# Reading the GroES Surface with an Antibody

A glutamate stood out on one strand of our target, its side chain and backbone both within reach of an antibody's CDR-H3 loop. That target was GroES, the bacterial co-chaperonin that helps GroEL fold proteins.

The GroES sequence: MKLVPLGDRVVLKQMEAEETTKSGIVLPGQSKEKPQQAEVVAVGPGTEDVKMEVKKGDMVIYSKYAGTEVKLEKEEYIIVKQSDILAVVK

The starting antibody Fv: VH: EVQLVQSGAEVKKPGSSVKVSCKASGGSSSLLAVSWVRQAPGQGLEWMGGIMAIFDDTNYAQKFQGRVTITADESTSTAYMELSSLRSEDTAVYYCARRPDSYYDTPLESWGQGTLVTVSS VL: NFMLTQPHSVSESPGKTVTISCTRSSGSIGSNLVYWYQQRPGSAPTTVIYRNNKRPSGVPDRFSGSIDSSSNSASLTISGLKTEDEADYYCQSADRSIDVIVFGGGTKLTVL

A model of the two together, with the target as the first chain:
Amino acid sequence: MKLVPLGDRVVLKQMEAEETTKSGIVLPGQSKEKPQQAEVVAVGPGTEDVKMEVKKGDMVIYSKYAGTEVKLEKEEYIIVKQSDILAVVK
Amino acid sequence: EVQLVQSGAEVKKPGSSVKVSCKASGGSSSLLAVSWVRQAPGQGLEWMGGIMAIFDDTNYAQKFQGRVTITADESTSTAYMELSSLRSEDTAVYYCARRPDSYYDTPLESWGQGTLVTVSS
Amino acid sequence: NFMLTQPHSVSESPGKTVTISCTRSSGSIGSNLVYWYQQRPGSAPTTVIYRNNKRPSGVPDRFSGSIDSSSNSASLTISGLKTEDEADYYCQSADRSIDVIVFGGGTKLTVL
């Protein structure tokens, strides 16, 4: 079985999520849709209009709830468009 | 629990090739991702390369680039490592070990029993 | 590529504490996770520390791991040494940007 992203899509593997803030306080203006960290594990070929800027092994920040969750053999992946990736963590 | 069972010991002549098999059973054996590690007598562990079959991704240590070929047959849950142009220095125990589908989180788990390859004239 | 350098051997008395270092030659030790394996003669390695400082189920809590960014190294610490801890120990890390895995040279632990 192969998982091959199409177009400008990227396959992400989530890092362990931070469960809650240490105080449990939700500050005014703080979004429940906080970005999450993930590892890039596969990269699509791009399109005529979209050149891929991420590569396998990059650590990235992406919009929470972006993309589509895929579960294969108890492994969970997220397929997003590159535009849903906000930053590469160096 | 995933178990890895390797093919038996081999005696080879210099200049020949060897192909070691590594069959996964139990647990989630359909997603085949393994690394190959060797250990010469009295020496340390040396990573040779690995495969993440789900992403069609195979990579090799620079030292073995051009001599090693790692493949997977998902229908039999078996990975293979082929090392060509054998030399006496290639005498070692060859291990396969399960790896996660990750570049950042790289533990080697569920090691096979090892396969002794002896290269002698 | 980078190297992981370990002491060739260490020894200590039962009940005491030993620390095995693992120094990364280039790039940051923190750029990838570090793992520690125990190997006894004639056996495949087994994991004693994963993801820098975590213990797999069944590994005693006298085994611990740590990272020191200032010396660019990882450490395996074994307290309350027992004779069954006598083995070879390997650190392992990786370079995720080129998908390579690197082992340290190994450390022979002798419990006197």

Every structure here was predicted, and every effect was judged from a computed rating of the interface, with nothing measured. Numbering is sequential along each chain. Antibody residues carry HC or LC, for heavy or light chain, and unlabelled residues belong to GroES.

Our glutamate was Glu39. Nearby, CDR-H2 covered a hydrophobic patch around Leu3 and Val41, while CDR-L3 reached Gly57. Each mutant was made from, and compared with, the best design so far, which I'll call the template.

## 1. HC S102N

HC S102N was a poorer predicted binder. The serine, in CDR-H3, had hydrogen-bonded to Glu39, and with asparagine the antibody could not be placed reliably. Asparagine can donate hydrogen bonds too, so its extra size or different geometry may have been the trouble.

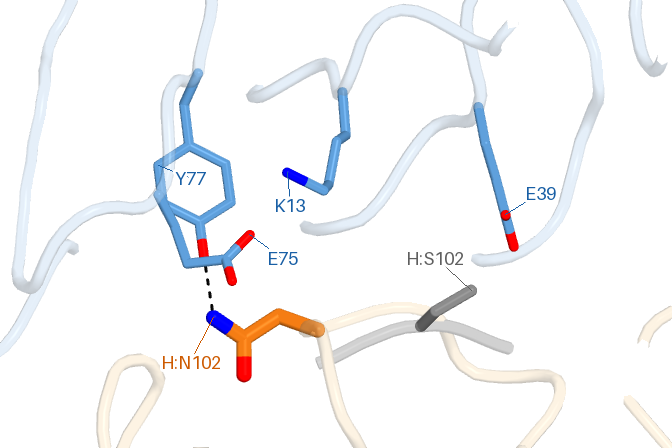
HC S102N near Lys13, Glu39, Glu75 and Tyr77, with the old side chain gray, the new one orange and GroES residues blue. The close-ups each come from a single predicted structure, whose polar contacts are dashed; only those that persist from model to model count as bonds in the text.

## 2. LC D99H

With LC D99H, predicted binding was far stronger. The CDR-L3 aspartate had no lasting partner, whereas histidine lay against Lys56 and hydrogen-bonded to its backbone, plausibly adding an anchor on that loop. Elsewhere, HC Ser30 gained a backbone hydrogen bond to Glu73, and HC Asp56 stopped packing against Lys2. This mutant became the template.

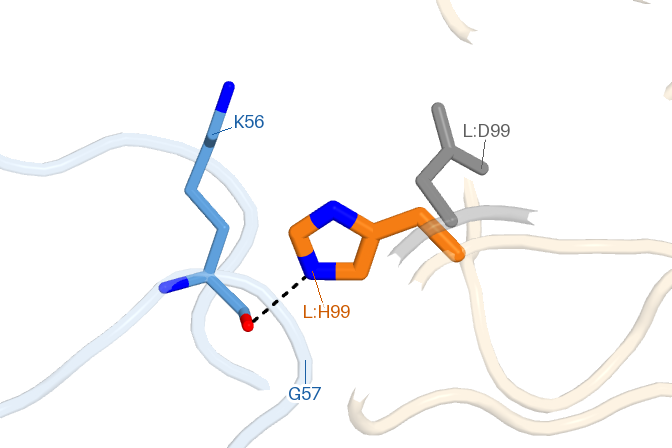
LC D99H beside Lys56 and Gly57.

## 3. HC Y103F

HC Y103F was predicted to bind far worse. Yet phenylalanine kept this CDR-H3 position's backbone hydrogen bond to Glu39 and its packing against Glu39, Lys56 and Gly57. The losses lay elsewhere, in HC Ser30's backbone bond to Glu73 and LC Arg96's contact with Met59. The local contacts did not explain why a hydroxyl mattered so much.

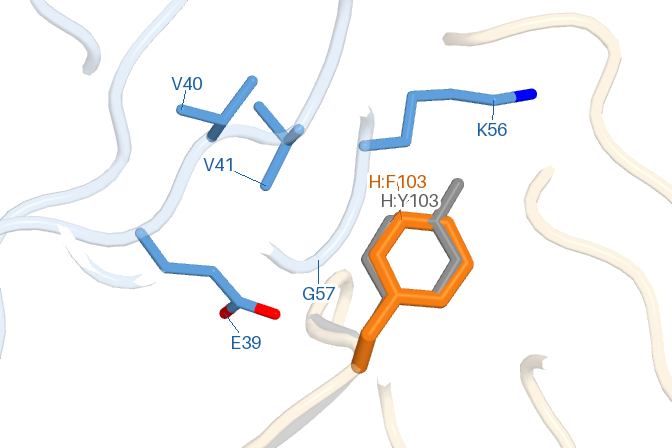
HC Y103F among Glu39, Val41, Lys56 and Gly57.

## 4. HC S102Y

HC S102Y was computed to be highly unfavorable. Where serine had bonded to Glu39, tyrosine left no trustworthy binding arrangement. Its hydroxyl sits beyond a bulky ring, so, as with asparagine, I suspect a lack of room.

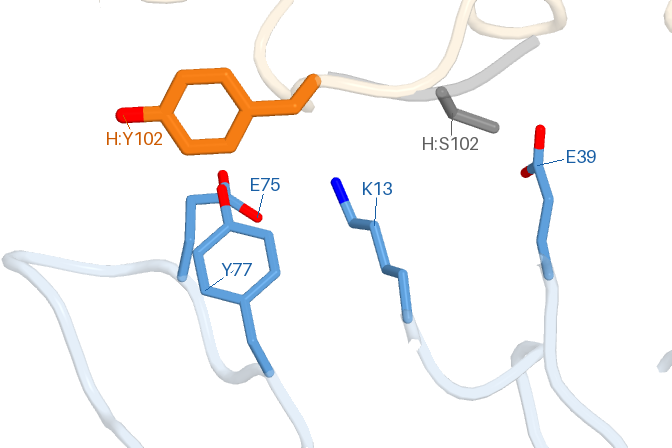
HC S102Y laid onto the template's pose, near Lys13, Glu39, Glu75 and Tyr77.

## 5. HC S30Y/A53Y/T58I

HC S30Y/A53Y/T58I was superior by the score, and all three changes were carried forward. In CDR-H1, HC Tyr30 kept the backbone bond to Glu73 and traded serine's side-chain hydrogen bond for packing. In CDR-H2, HC Tyr53 rested against Lys2, which alanine had only grazed, while HC Ile58, like the threonine, found no steady partner.

Meanwhile, HC Asp56 regained its packing with Lys2, but HC Ile54 lost packing with Leu3, and HC Glu74 with Met1. The rings may have covered more surface, though no single change could be credited.

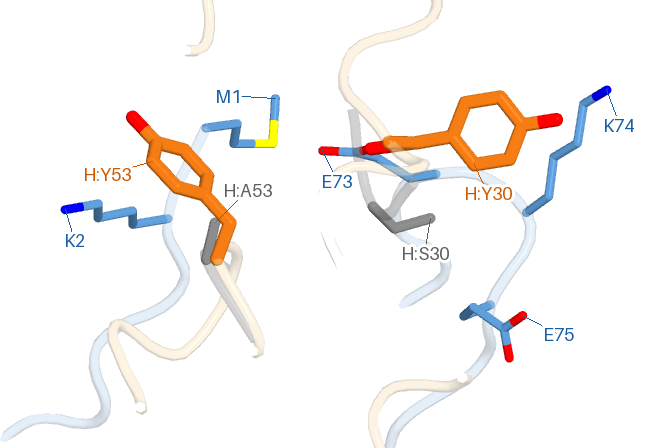
HC S30Y/A53Y with Met1, Lys2 and Glu73.

## 6. HC P100E/Y103W with LC R96T

Predicted binding was much weaker for HC P100E/Y103W with LC R96T. In the template, HC Pro100 had brushed Lys13, HC Tyr103 had covered Lys56 and Gly57, and LC Arg96 had bonded to the Gly57 backbone. The mutant gave no dependable complex, and the blame could not be divided.

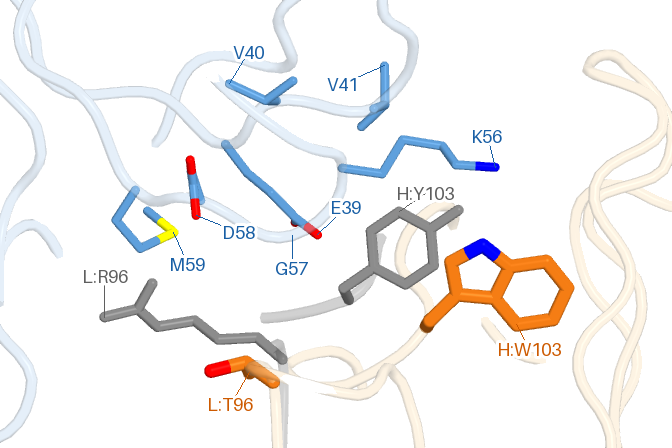
HC Y103W and LC R96T around Glu39, Lys56, Gly57 and Met59.

## 7. HC Y53P

HC Y53P made a far poorer predicted binder. Tyrosine had leaned on Lys2, but proline only skimmed Met1 and Lys2. An aromatic face suits lysine's long hydrocarbon stem, and proline may also have strained the CDR-H2 backbone.

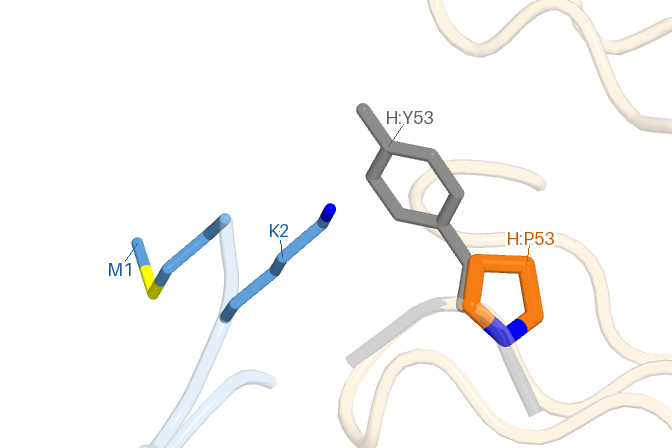
HC Y53P next to Met1 and Lys2.

## 8. LC R96L

LC R96L was markedly inferior by the score. The CDR-L3 arginine had hydrogen-bonded to the Gly57 backbone and lain against Met59. Leucine held neither, and the antibody shifted on its target. A shorter, nonpolar side chain apparently lacked both the reach and the donor groups for this job.

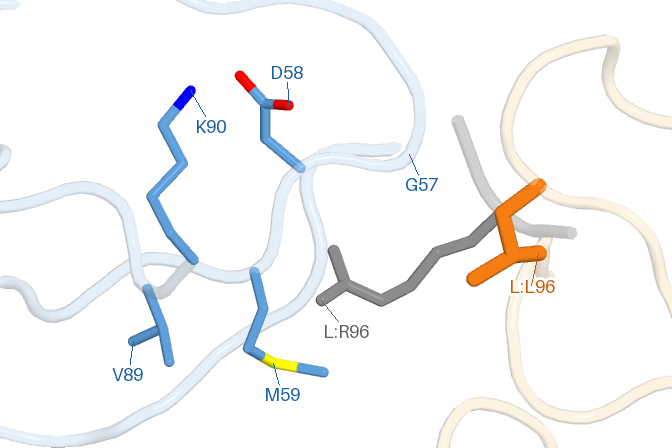
LC R96L near Gly57, Asp58 and Met59.

## 9. HC F55W

HC F55W was predicted to bind much worse. This CDR-H2 phenylalanine had nestled among Leu3, Val11, Val41, Ala42 and Tyr77, a hydrophobic setting well suited to its ring. With tryptophan, no reliable placement emerged, perhaps because the larger ring could not fit without disturbing the interface.

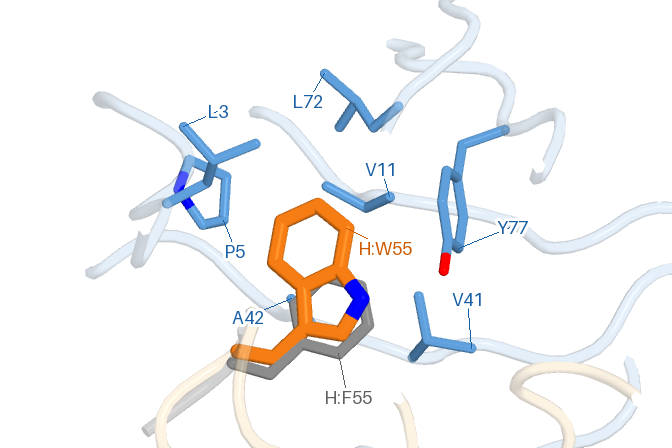
HC F55W among Leu3, Val11, Val41, Ala42 and Tyr77.

## 10. HC F55V

HC F55V weakened predicted binding. Of that same patch, valine reached only Val41, suggesting that it left the space underfilled. Neighboring HC Ile54 picked up Leu3 and Tyr77, while HC Asp101 came close to the like-charged Glu75.

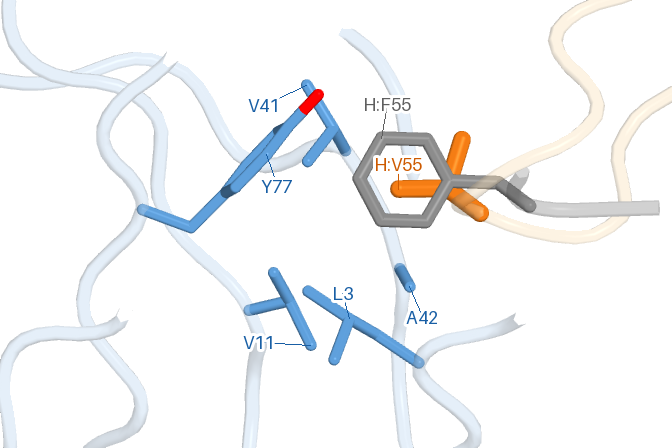
HC F55V with Leu3, Val11, Val41, Ala42 and Tyr77.

## 11. HC S102H/Y103E with LC R96M

HC S102H/Y103E with LC R96M was computed to be strongly unfavorable. The original residues had supplied hydrogen bonds to Glu39 and Gly57, and their replacements yielded no credible docking. A new negative charge near Glu39 could have contributed, but it was never tested alone.

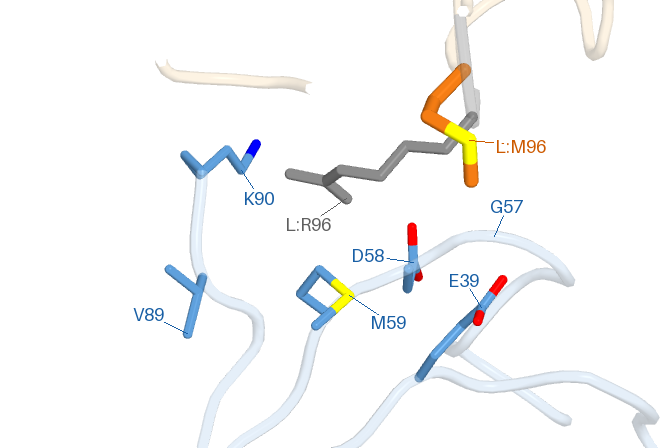
LC R96M laid onto the template's pose, near Glu39, Gly57 and Met59.

## 12. HC Y53E/F55W/Y103M

HC Y53E/F55W/Y103M was a much poorer predicted binder. HC Glu53 scarcely met Lys2, despite their opposite charges. HC Met103 kept the backbone bond to Glu39 but let go of Lys56 and Gly57. HC Trp55 did occupy the hydrophobic patch, although the antibody had moved, with HC Ile54 regaining packing against Leu3 and HC Glu74 against Met1. Any of the changes could have been responsible.

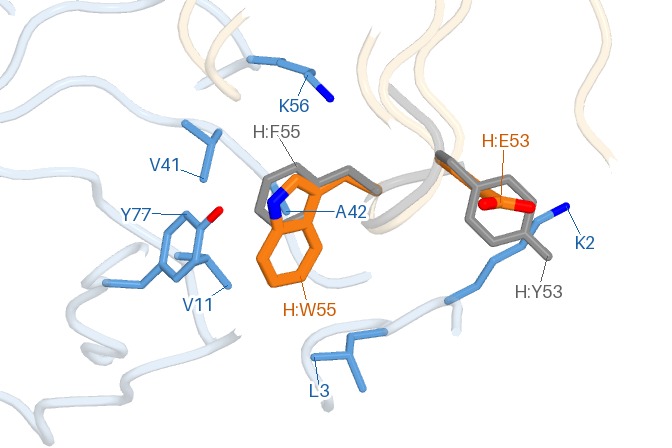
HC Y53E/F55W near Lys2, Leu3, Val41 and Tyr77.

## 13. HC Y104M

For HC Y104M, predicted binding was weaker. The backbone bond from this CDR-H3 position to Glu39 survived, but packing against Met15 and Met59 disappeared, as did the salt bridge from LC Arg51 to Glu16. A broad ring probably spanned those methionines better than a slender chain could.

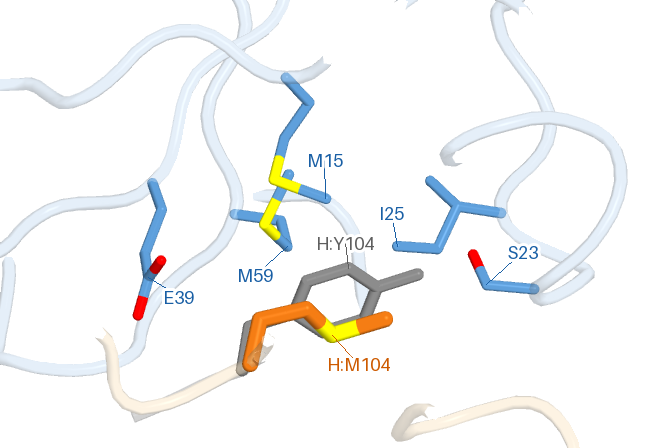
HC Y104M beside Met15, Glu39 and Met59.

## 14. HC D57M

HC D57M came out far inferior by the score. The CDR-H2 aspartate had formed a salt bridge with Lys56, whereas methionine simply pressed against it. This mutant alone could not separate losing a charge from adding a long, greasy side chain, which may itself have been awkward here.

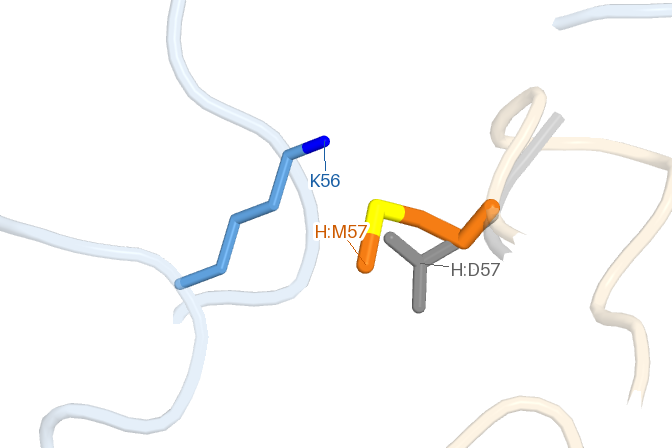
HC D57M next to Lys56.

## 15. HC D101P

HC D101P was predicted to bind better and became the template. The aspartate had made only glancing contact with Lys13, Val41 and Tyr77, while proline settled against Lys13 and Glu75. New packing also joined HC Leu32 to Glu75, HC Ile54 to Tyr77, and HC Ser102 to Lys13. Proline may have steadied CDR-H3 while removing an acid from Glu75's neighborhood.

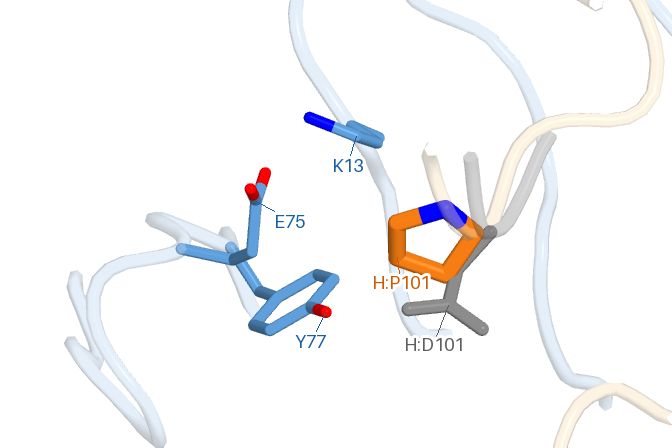
HC D101P with Lys13, Glu75 and Tyr77.

## 16. LC R96L

On this template, LC R96L was again computed to be very unfavorable. Leucine gave up arginine's hold on Gly57 and Met59, and packing was also lost between HC Leu32 and Glu75 and between HC Tyr103 and Glu39. The arginine thus seemed to help seat the heavy chain too.

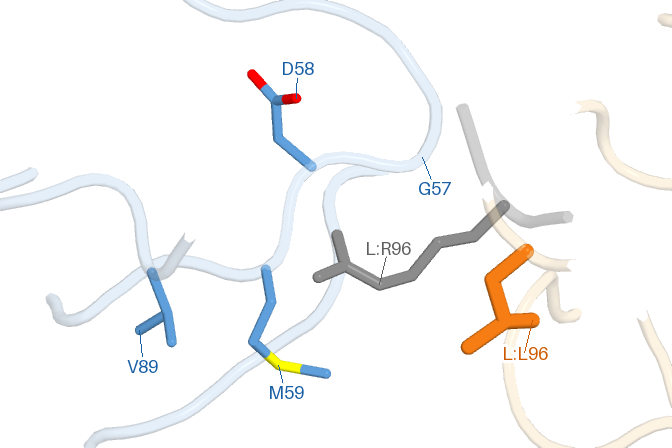
LC R96L beside Gly57, Asp58, Met59 and Val89.

## 17. HC P101G

HC P101G was a poorer predicted binder. Glycine hardly reached Lys13 and Glu75, where proline had packed, and HC Ile54 lost Tyr77. Since glycine is also uncharged, proline's ring or rigidity probably offered something beyond removing the acid.

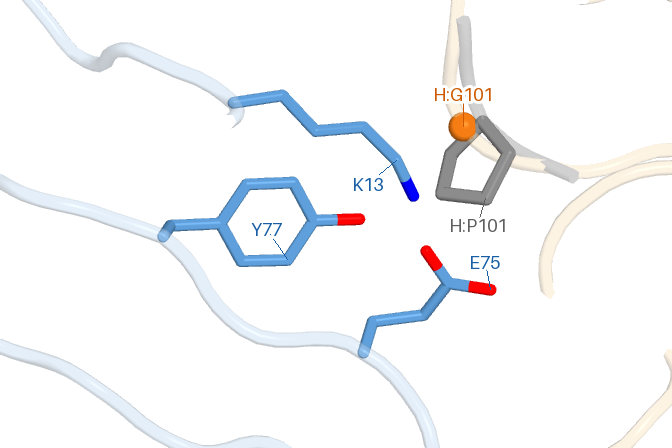
HC P101G near Lys13, Glu75 and Tyr77.

## 18. HC D57T

HC D57T left predicted binding about the same, and the template was kept. Threonine gave up the salt bridge and only brushed Lys56. The LC Arg51 bridge to Glu16 and HC Tyr103's packing with Glu39 also went. Neither bridge therefore appeared essential, and methionine's earlier penalty at this position more likely reflected its bulk or character.

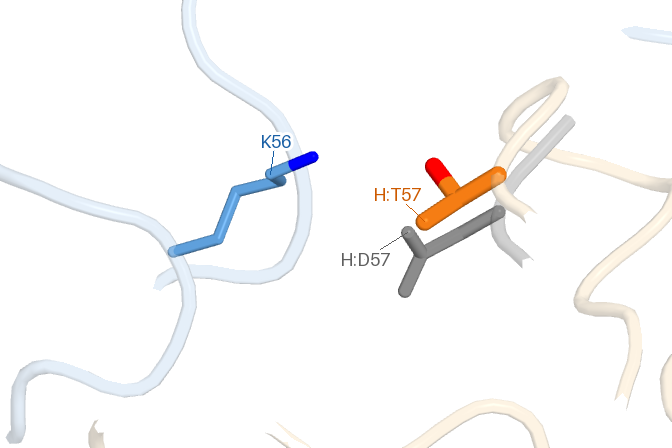
HC D57T beside Lys56.

## What GroES asked of a binder

The best design was mutant 15, which carried HC S30Y/A53Y/T58I/D101P and LC D99H. It was predicted to bind far better than the start, with a confidently modelled interface.

Its sequence: VH: EVQLVQSGAEVKKPGSSVKVSCKASGGSSYLLAVSWVRQAPGQGLEWMGGIMYIFDDINYAQKFQGRVTITADESTSTAYMELSSLRSEDTAVYYCARRPPSYYDTPLESWGQGTLVTVSS VL: NFMLTQPHSVSESPGKTVTISCTRSSGSIGSNLVYWYQQRPGSAPTTVIYRNNKRPSGVPDRFSGSIDSSSNSASLTISGLKTEDEADYYCQSADRSIHVIVFGGGTKLTVL

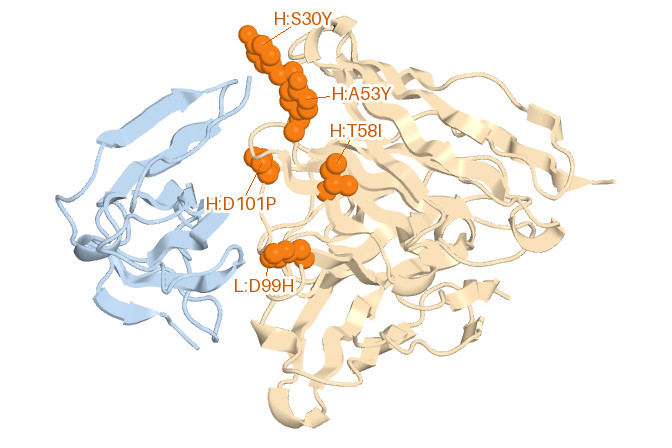
The final complex, with GroES pale blue, the antibody pale orange and side chains that differ from the start as orange spheres.

So what should you take home? Around Glu39, the predictions favored a small hydrogen-bonding serine at HC 102, followed by tyrosines at HC 103 and HC 104, with proline at HC 101 against Lys13 and Glu75. In the hydrophobic patch, they favored phenylalanine at HC 55. Along the stretch from Lys56 to Met59, they preferred side chains that both packed and hydrogen-bonded to the target's backbone, namely LC Arg96 and LC His99. Tyrosine at HC 53 suited Lys2, while HC Tyr30 and HC Ile58 were supported only as part of a group.

The predictions argued against enlarging HC Ser102, resizing HC Phe55, stripping the hydroxyl from HC Tyr103 or the ring from HC Tyr104, and shortening LC Arg96. They also disfavored proline at HC 53 and glycine at HC 101. At HC 57, they favored a short polar side chain, charged or not, over a long hydrophobic one.